# Shaping an antibody against translation initiation factor IF-3

The starting design is an antibody Fv modelled against translation initiation factor IF-3 from Gammaproteobacteria.

Target sequence: VKRFQTARQNLINSEIRAQEVRLKGLEGEQLGIVSLREALEKTEEAGVDLVEISPNEDPPVCRIIDYGKFLYEKSKSSKEQ

Starting design: VH: QVQLQQPGTDLVKPGASVKLSCKASGYTFTLLAMHWVKQRPGQGLEWIGNILAGLGGTNQNEKFKNKATLTVDKSSSTAYMHLSSLTSEDSAVYYCAIRYRGSTYWGQGTTLTVSS VL: DIVMTQSQKFMSTSVGDRVSVTCKASQNVRNYLAWYQQKPGQSPKALIYSASNRQSGVPDRFTGSGSGTDFTLTISDVQSEDLTEYFCEQRYSEPATFGGGTKLEIK

The two are predicted to dock like this:
Amino acid sequence: VKRFQTARQNLINSEIRAQEVRLKGLEGEQLGIVSLREALEKTEEAGVDLVEISPNEDPPVCRIIDYGKFLYEKSKSSKEQ
Amino acid sequence: QVQLQQPGTDLVKPGASVKLSCKASGYTFTLLAMHWVKQRPGQGLEWIGNILAGLGGTNQNEKFKNKATLTVDKSSSTAYMHLSSLTSEDSAVYYCAIRYRGSTYWGQGTTLTVSS
Amino acid sequence: DIVMTQSQKFMSTSVGDRVSVTCKASQNVRNYLAWYQQKPGQSPKALIYSASNRQSGVPDRFTGSGSGTDFTLTISDVQSEDLTEYFCEQRYSEPATFGGGTKLEIK
């Protein structure tokens, strides 16, 4: 079966559905397991985005990071592969 | 059906480096993190860290940050752990594992022996 | 790092008995606790996640209970194949950490 679908986007901000998340900070620091509401509040305070980076973990893992910076890091990781 | 294939053994000399592999099948490789765990006899299990197979980002136990480097090759659905500056303390069984919504699936483990 | 303590390294039991393996966390890990079985020469086999949820394919004689800091894996109607080693793992705070293990032996 051939697949012509584009790679799935990481869910961000209000797209995220989990009740709780494992929250990672801008520099990757662990911020603990918090409610989605708390994660969004911290994201708003930082003026960036909340990005769901591992949706199938328990709980899902999210990172507070500017989405443009996240895409740059994602692109750089793909080249190093 | 999830399978994580690891070579059974590897024998290396002190001071060398080794690259341990974990070939995944039975799921979409890029959707999950690959976790690595060390087990020495009598020392129990130690979480080394994980790598997001799709994104390449890593989370590592501080104890192993200067010992282990985690990478993936998406085209072959294979995760790698590079261990450097090997000593006898690095002799252990190394497992790869994935977690899916709480459930955990383990590879069969690679027994690494560091011996002069 | 959160220390996971399994205070009994060895436990004696008989086929058909009920036995409980305990695990204590040094800090509150809520329900982010897993249990594993490991037979000699084999990789760990996942039994329980989120403190009380059985992984698919695990017999219902295995039950997990507890939350916070005190956790229990209970094996009812012990079978001969259950006479092996059990580990807990917390996944609340990184690094994930494991208990030292409890070996079940024949009485």

Numbering runs sequentially along each chain. Heavy-chain CDR-H1 and CDR-H3 meet the target loop at Asn56, while CDR-H2 covers target Ile53 and reaches a helix at Phe70. The light chain mainly engages target strand residues Glu20, Arg22, Lys24 and Ile33. Every structure and effect on binding described here comes from computation, not experiment.

## Trial 1

What does heavy-chain Gly57Asp do in CDR-H2?

It ranks higher than the start and is kept. Glycine made no steady contact, whereas aspartate lies against target Lys24 and forms a salt bridge with Arg63, so an acid appears to suit this basic patch. CDR-H1 also gains contacts with target Asn56 and Glu57, although light-chain Glu94 loses its salt bridge to target Lys24.

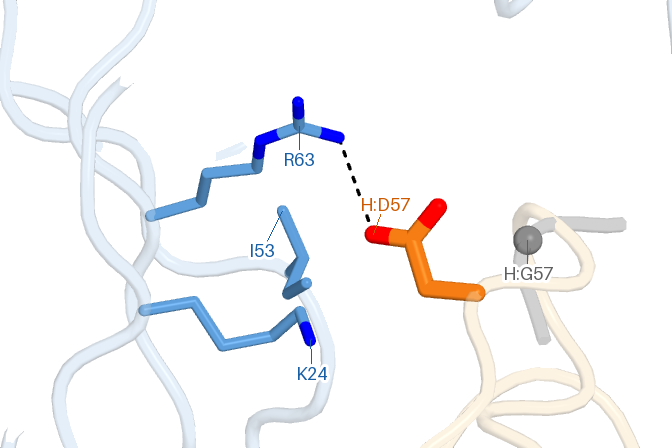
Heavy-chain Gly57Asp beside target Lys24, Ile53 and Arg63, with the old residue gray, the new orange and the target blue. The close-ups each come from a single predicted structure, whose polar contacts are dashed; the text counts only contacts that most of the models share.

## Trial 2

How does light-chain Ser50Thr fare in CDR-L2?

It ranks far lower than the best design so far and is dropped. Serine only grazed target Asp58, and the variant cannot be placed confidently on the target. The added methyl group may crowd the site, but the contacts do not establish this.

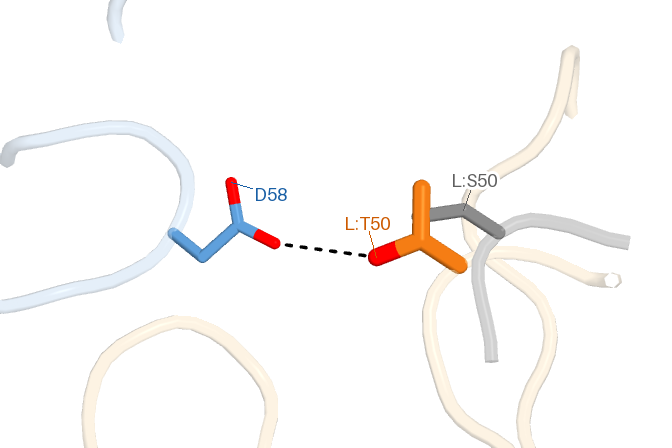
Light-chain Ser50Thr near target Asp58.

## Trial 3

What follows from heavy-chain Asn59Val in CDR-H2?

The predicted effect is negative, so asparagine stays. Valine still touches target Gln30, but its nonpolar side chain cannot reproduce the hydrogen bond to Lys24, a likely reason for the decline. Heavy-chain Asp57 also stops packing against that lysine.

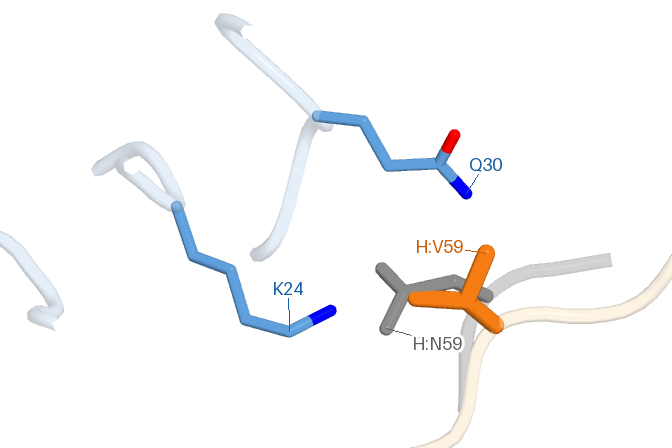
Heavy-chain Asn59Val with target Lys24 and Gln30.

## Trial 4

How does CDR-H1 respond to heavy-chain Leu32Arg?

The mutation is predicted to weaken binding greatly and is discarded. Leucine rested against target Asn56 and Glu57, while arginine yields no reliable bound model. Despite the nearby acid, a long, charged side chain seems to fit poorly.

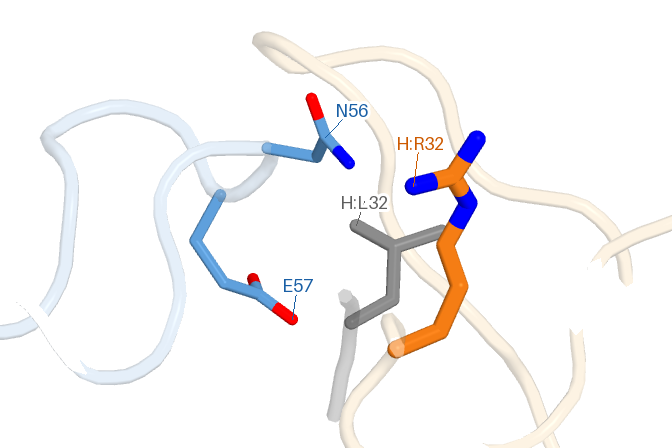
Heavy-chain Leu32Arg beside target Asn56 and Glu57.

## Trial 5

What is the effect of heavy-chain Ser103Pro in CDR-H3?

The predicted effect is positive, and proline is carried forward. Neither residue touches the target steadily, so contacts do not explain the gain. Proline may restrict the loop to a useful shape.

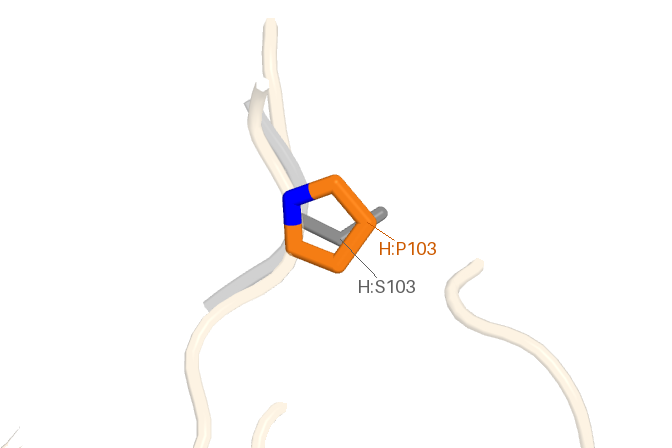
Heavy-chain Ser103Pro, with no target residue close enough to draw.

## Trial 6

Where does light-chain Tyr92Met, in CDR-L3, rank?

It ranks about level with the best design so far, and tyrosine is retained. Both residues make a backbone hydrogen bond to target Arg22 and lean on Ile33, suggesting that an aromatic ring is optional here.

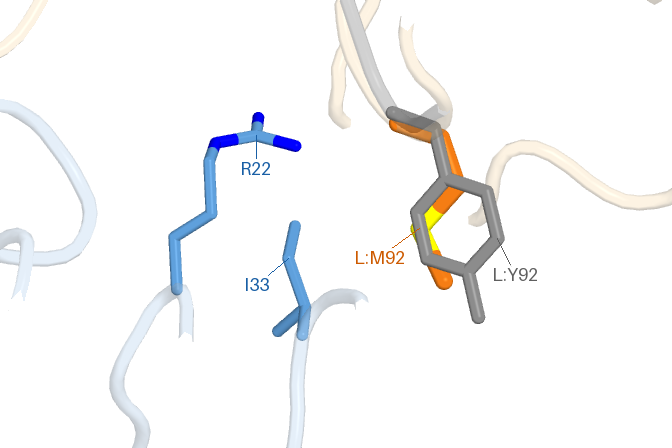
Light-chain Tyr92Met with target Arg22 and Ile33.

## Trial 7

What happens with heavy-chain Leu32Phe in CDR-H1?

It ranks lower and is set aside. Phenylalanine keeps leucine's contact with target Asn56 but not with Glu57. Heavy-chain Leu31 trades its packing and backbone-to-backbone bond with Asn56 for a different hydrogen bond, and heavy-chain Ala33 loses its bond to Glu57. The ring probably displaces its neighbours.

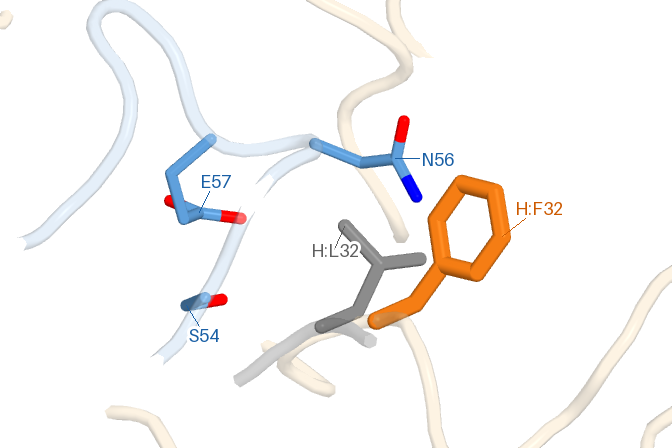
Heavy-chain Leu32Phe near target Ser54, Asn56 and Glu57.

## Trial 8

How does heavy-chain Leu32Tyr + heavy-chain Gly54Ala + light-chain Tyr32His compare?

The predicted effect is strongly negative, and none is kept. Heavy-chain Leu32 lay against target Asn56 and Glu57, and heavy-chain Gly54 skimmed the helix. Light-chain Tyr32 hydrogen-bonded to target Glu20 and covered Ile33 and Pro59, which a smaller histidine might not manage. The variant has no dependable bound model, and no single mutation can be blamed.

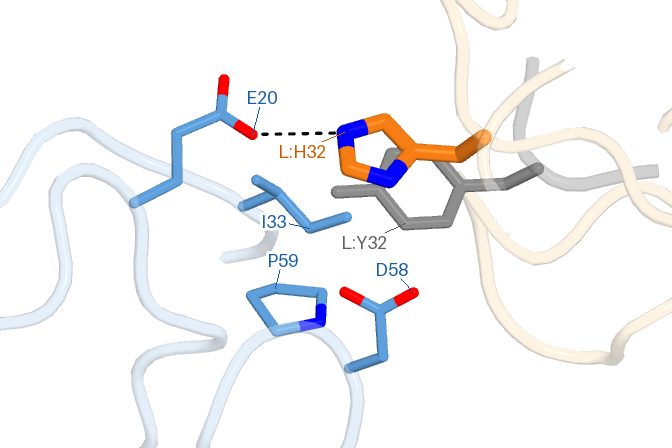
Light-chain Tyr32His with target Glu20, Ile33, Asp58 and Pro59.

## Trial 9

What comes of heavy-chain Arg101Glu + light-chain Ser52Thr + light-chain Glu94Asp?

Together they are predicted to strengthen binding, and all are kept. In CDR-H3, Glu101 preserves the packing and backbone pairing with target Asn56 but loses a further hydrogen bond to it. Light-chain position 52 makes no steady contact either way. The shorter light-chain Asp94 still bonds to target Gln30 but gives up packing and a salt bridge with Arg22. These contacts neither explain the gain nor single out its source.

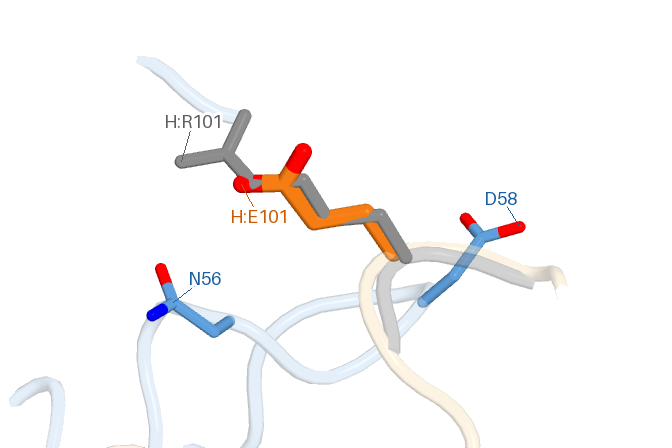
Heavy-chain Arg101Glu near target Asn56 and Asp58.

## Trial 10

Where does heavy-chain Leu52Met + heavy-chain Asp57Leu + light-chain Arg30Trp rank?

It ranks far lower and is rejected. Heavy-chain Leu52 sat against target Lys24 and Ile53. Salt bridges joined heavy-chain Asp57 to target Lys24 and Arg63, and light-chain Arg30 to target Glu20. Removing those charges plausibly hurts, though the variant's placement is uncertain and the mutations are not separated.

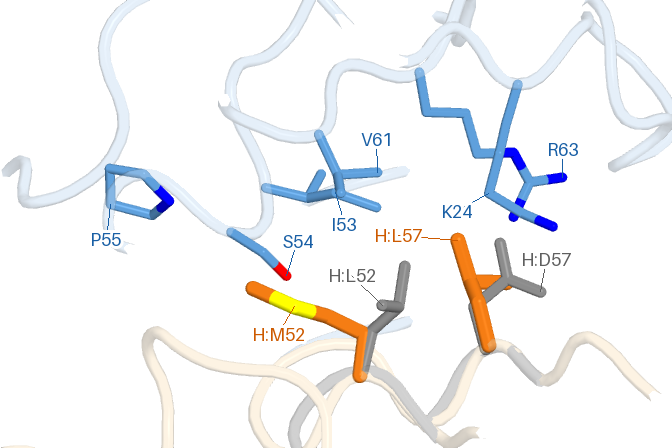
Heavy-chain Leu52Met + Asp57Leu laid onto the earlier design's pose, near target Lys24, Ile53 and Arg63.

## Trial 11

What does heavy-chain Leu32Tyr do on its own?

It is predicted to weaken binding sharply, so leucine remains. Like phenylalanine, tyrosine touches target Asn56 but not Glu57. Heavy-chain Ala33, His35 and Arg99 gain contacts with Glu57, but heavy-chain Leu31 loses its hold on target Pro55 and Asn56. The new contacts apparently cannot compensate for a disturbed CDR-H1.

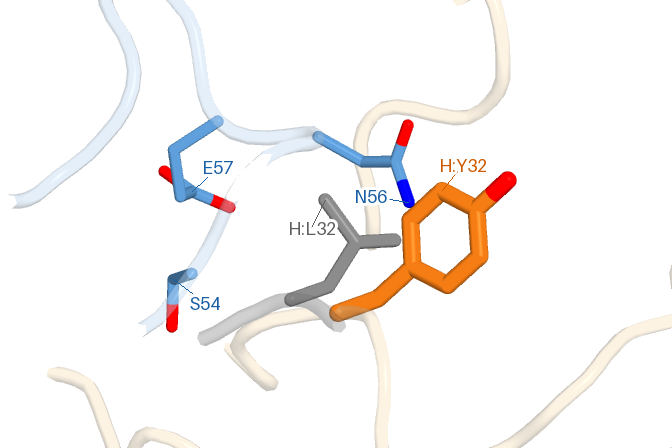
Heavy-chain Leu32Tyr beside target Ser54, Asn56 and Glu57.

## Trial 12

How does heavy-chain Leu31Gln + Gly54Pro + Leu55Phe fare?

The predicted effect is negative, and the set is dropped. In CDR-H1, Gln31 keeps contact with target Pro55 but loses Asn56. In CDR-H2, Pro54 only brushes the target, as glycine did, and Phe55 retains target Phe70 while losing Ile53 and Glu73. Either loop's losses could contribute.

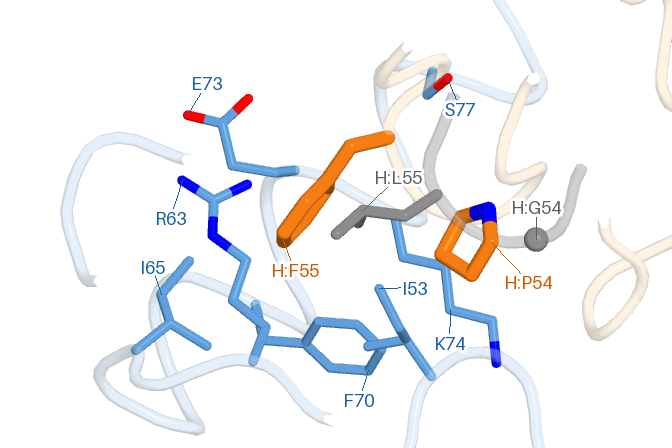
Heavy-chain Leu55Phe + Gly54Pro near target Ile53, Phe70, Glu73, Lys74 and Ser77.

## Trial 13

What follows from heavy-chain Ala33Ile in CDR-H1?

The design ranks far lower, so alanine stays. Alanine made a backbone hydrogen bond to target Glu57, and with isoleucine no trustworthy complex emerges. There may be too little room for a branched side chain.

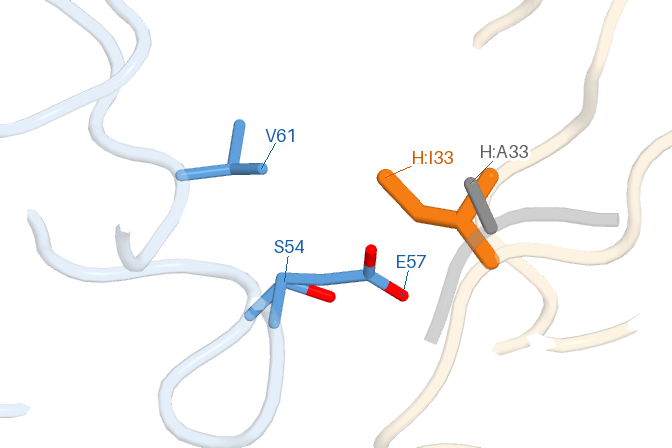
Heavy-chain Ala33Ile with target Ser54, Glu57 and Val61.

## Trial 14

What is the result of heavy-chain Leu32Ile + heavy-chain Gly102Val + light-chain Asp94Tyr?

Binding is predicted to weaken greatly, and none is adopted. Heavy-chain Ile32 leaves target Asn56 and Glu57 and merely grazes Ser54, while its neighbours lose their backbone bonds to that loop. Heavy-chain Val102 presses on target Asp58, which glycine hardly reached. Light-chain Tyr94 exchanges a hydrogen bond to target Gln30 for packing against Arg22 and Gln30. The CDR-H1 losses resemble those with aromatic replacements, but isoleucine's share is not isolated.

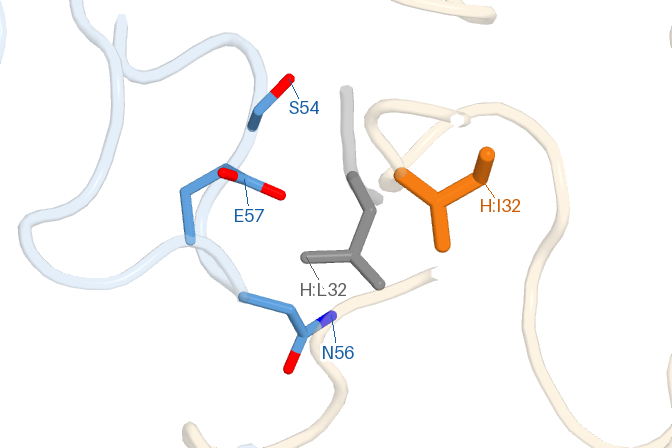
Heavy-chain Leu32Ile near target Ser54, Asn56 and Glu57.

## Trial 15

How does heavy-chain Leu55Ile + heavy-chain Tyr100Asn + light-chain Asp94Tyr compare?

It ranks far lower and is discarded. Heavy-chain Leu55 spanned target Ile53, Phe70 and Glu73, heavy-chain Tyr100 rested on target Asn56, and light-chain Asp94 bonded to target Gln30. Changes in shape could upset any of these, but without a reliable bound model the cause stays open.

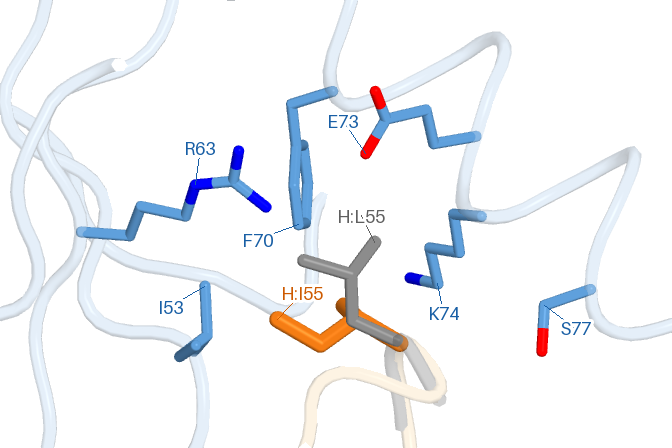
Heavy-chain Leu55Ile laid onto the earlier design's pose, near target Ile53, Phe70 and Glu73.

## What this target wants from a binder

The overall best design comes from trial 9 and carries heavy-chain Gly57Asp + Ser103Pro + Arg101Glu with light-chain Ser52Thr + Glu94Asp. It ranks far higher than the start, and its interface is predicted with moderate confidence.

Final design: VH: QVQLQQPGTDLVKPGASVKLSCKASGYTFTLLAMHWVKQRPGQGLEWIGNILAGLGDTNQNEKFKNKATLTVDKSSSTAYMHLSSLTSEDSAVYYCAIRYEGPTYWGQGTTLTVSS VL: DIVMTQSQKFMSTSVGDRVSVTCKASQNVRNYLAWYQQKPGQSPKALIYSATNRQSGVPDRFTGSGSGTDFTLTISDVQSEDLTEYFCEQRYSDPATFGGGTKLEIK

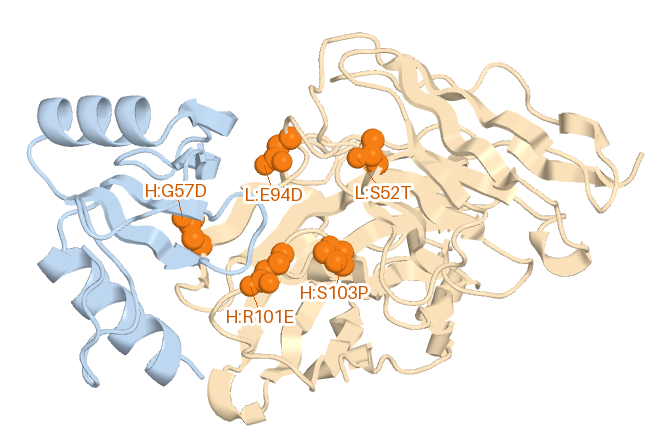
The final complex, with the target pale blue, the binder pale orange and side chains that differ from the start as orange spheres.

On the heavy chain, the predictions favor Leu31, Leu32 and a small Ala33 against the target loop from Pro55 to Glu57, with their backbone hydrogen bonds intact. In CDR-H2 they favor an acid at 57 facing target Lys24 and Arg63, and a hydrogen-bonding asparagine at 59. Leucines at 52 and 55 cover target Ile53, although these, like Leu31, are varied only in combinations. In CDR-H3, Tyr100 and Glu101 meet target Asn56, and proline is favored at 103.

On the light chain, the favored design keeps Arg30 and Tyr32 facing target Glu20, a small serine at 50 and aspartate at 94. Position 92 accepts tyrosine or methionine against target Ile33.

The predictions argue against arginine or aromatic rings at heavy-chain 32, added branching at heavy-chain 33 or light-chain 50, and hydrophobic replacements for the polar partners of target Lys24.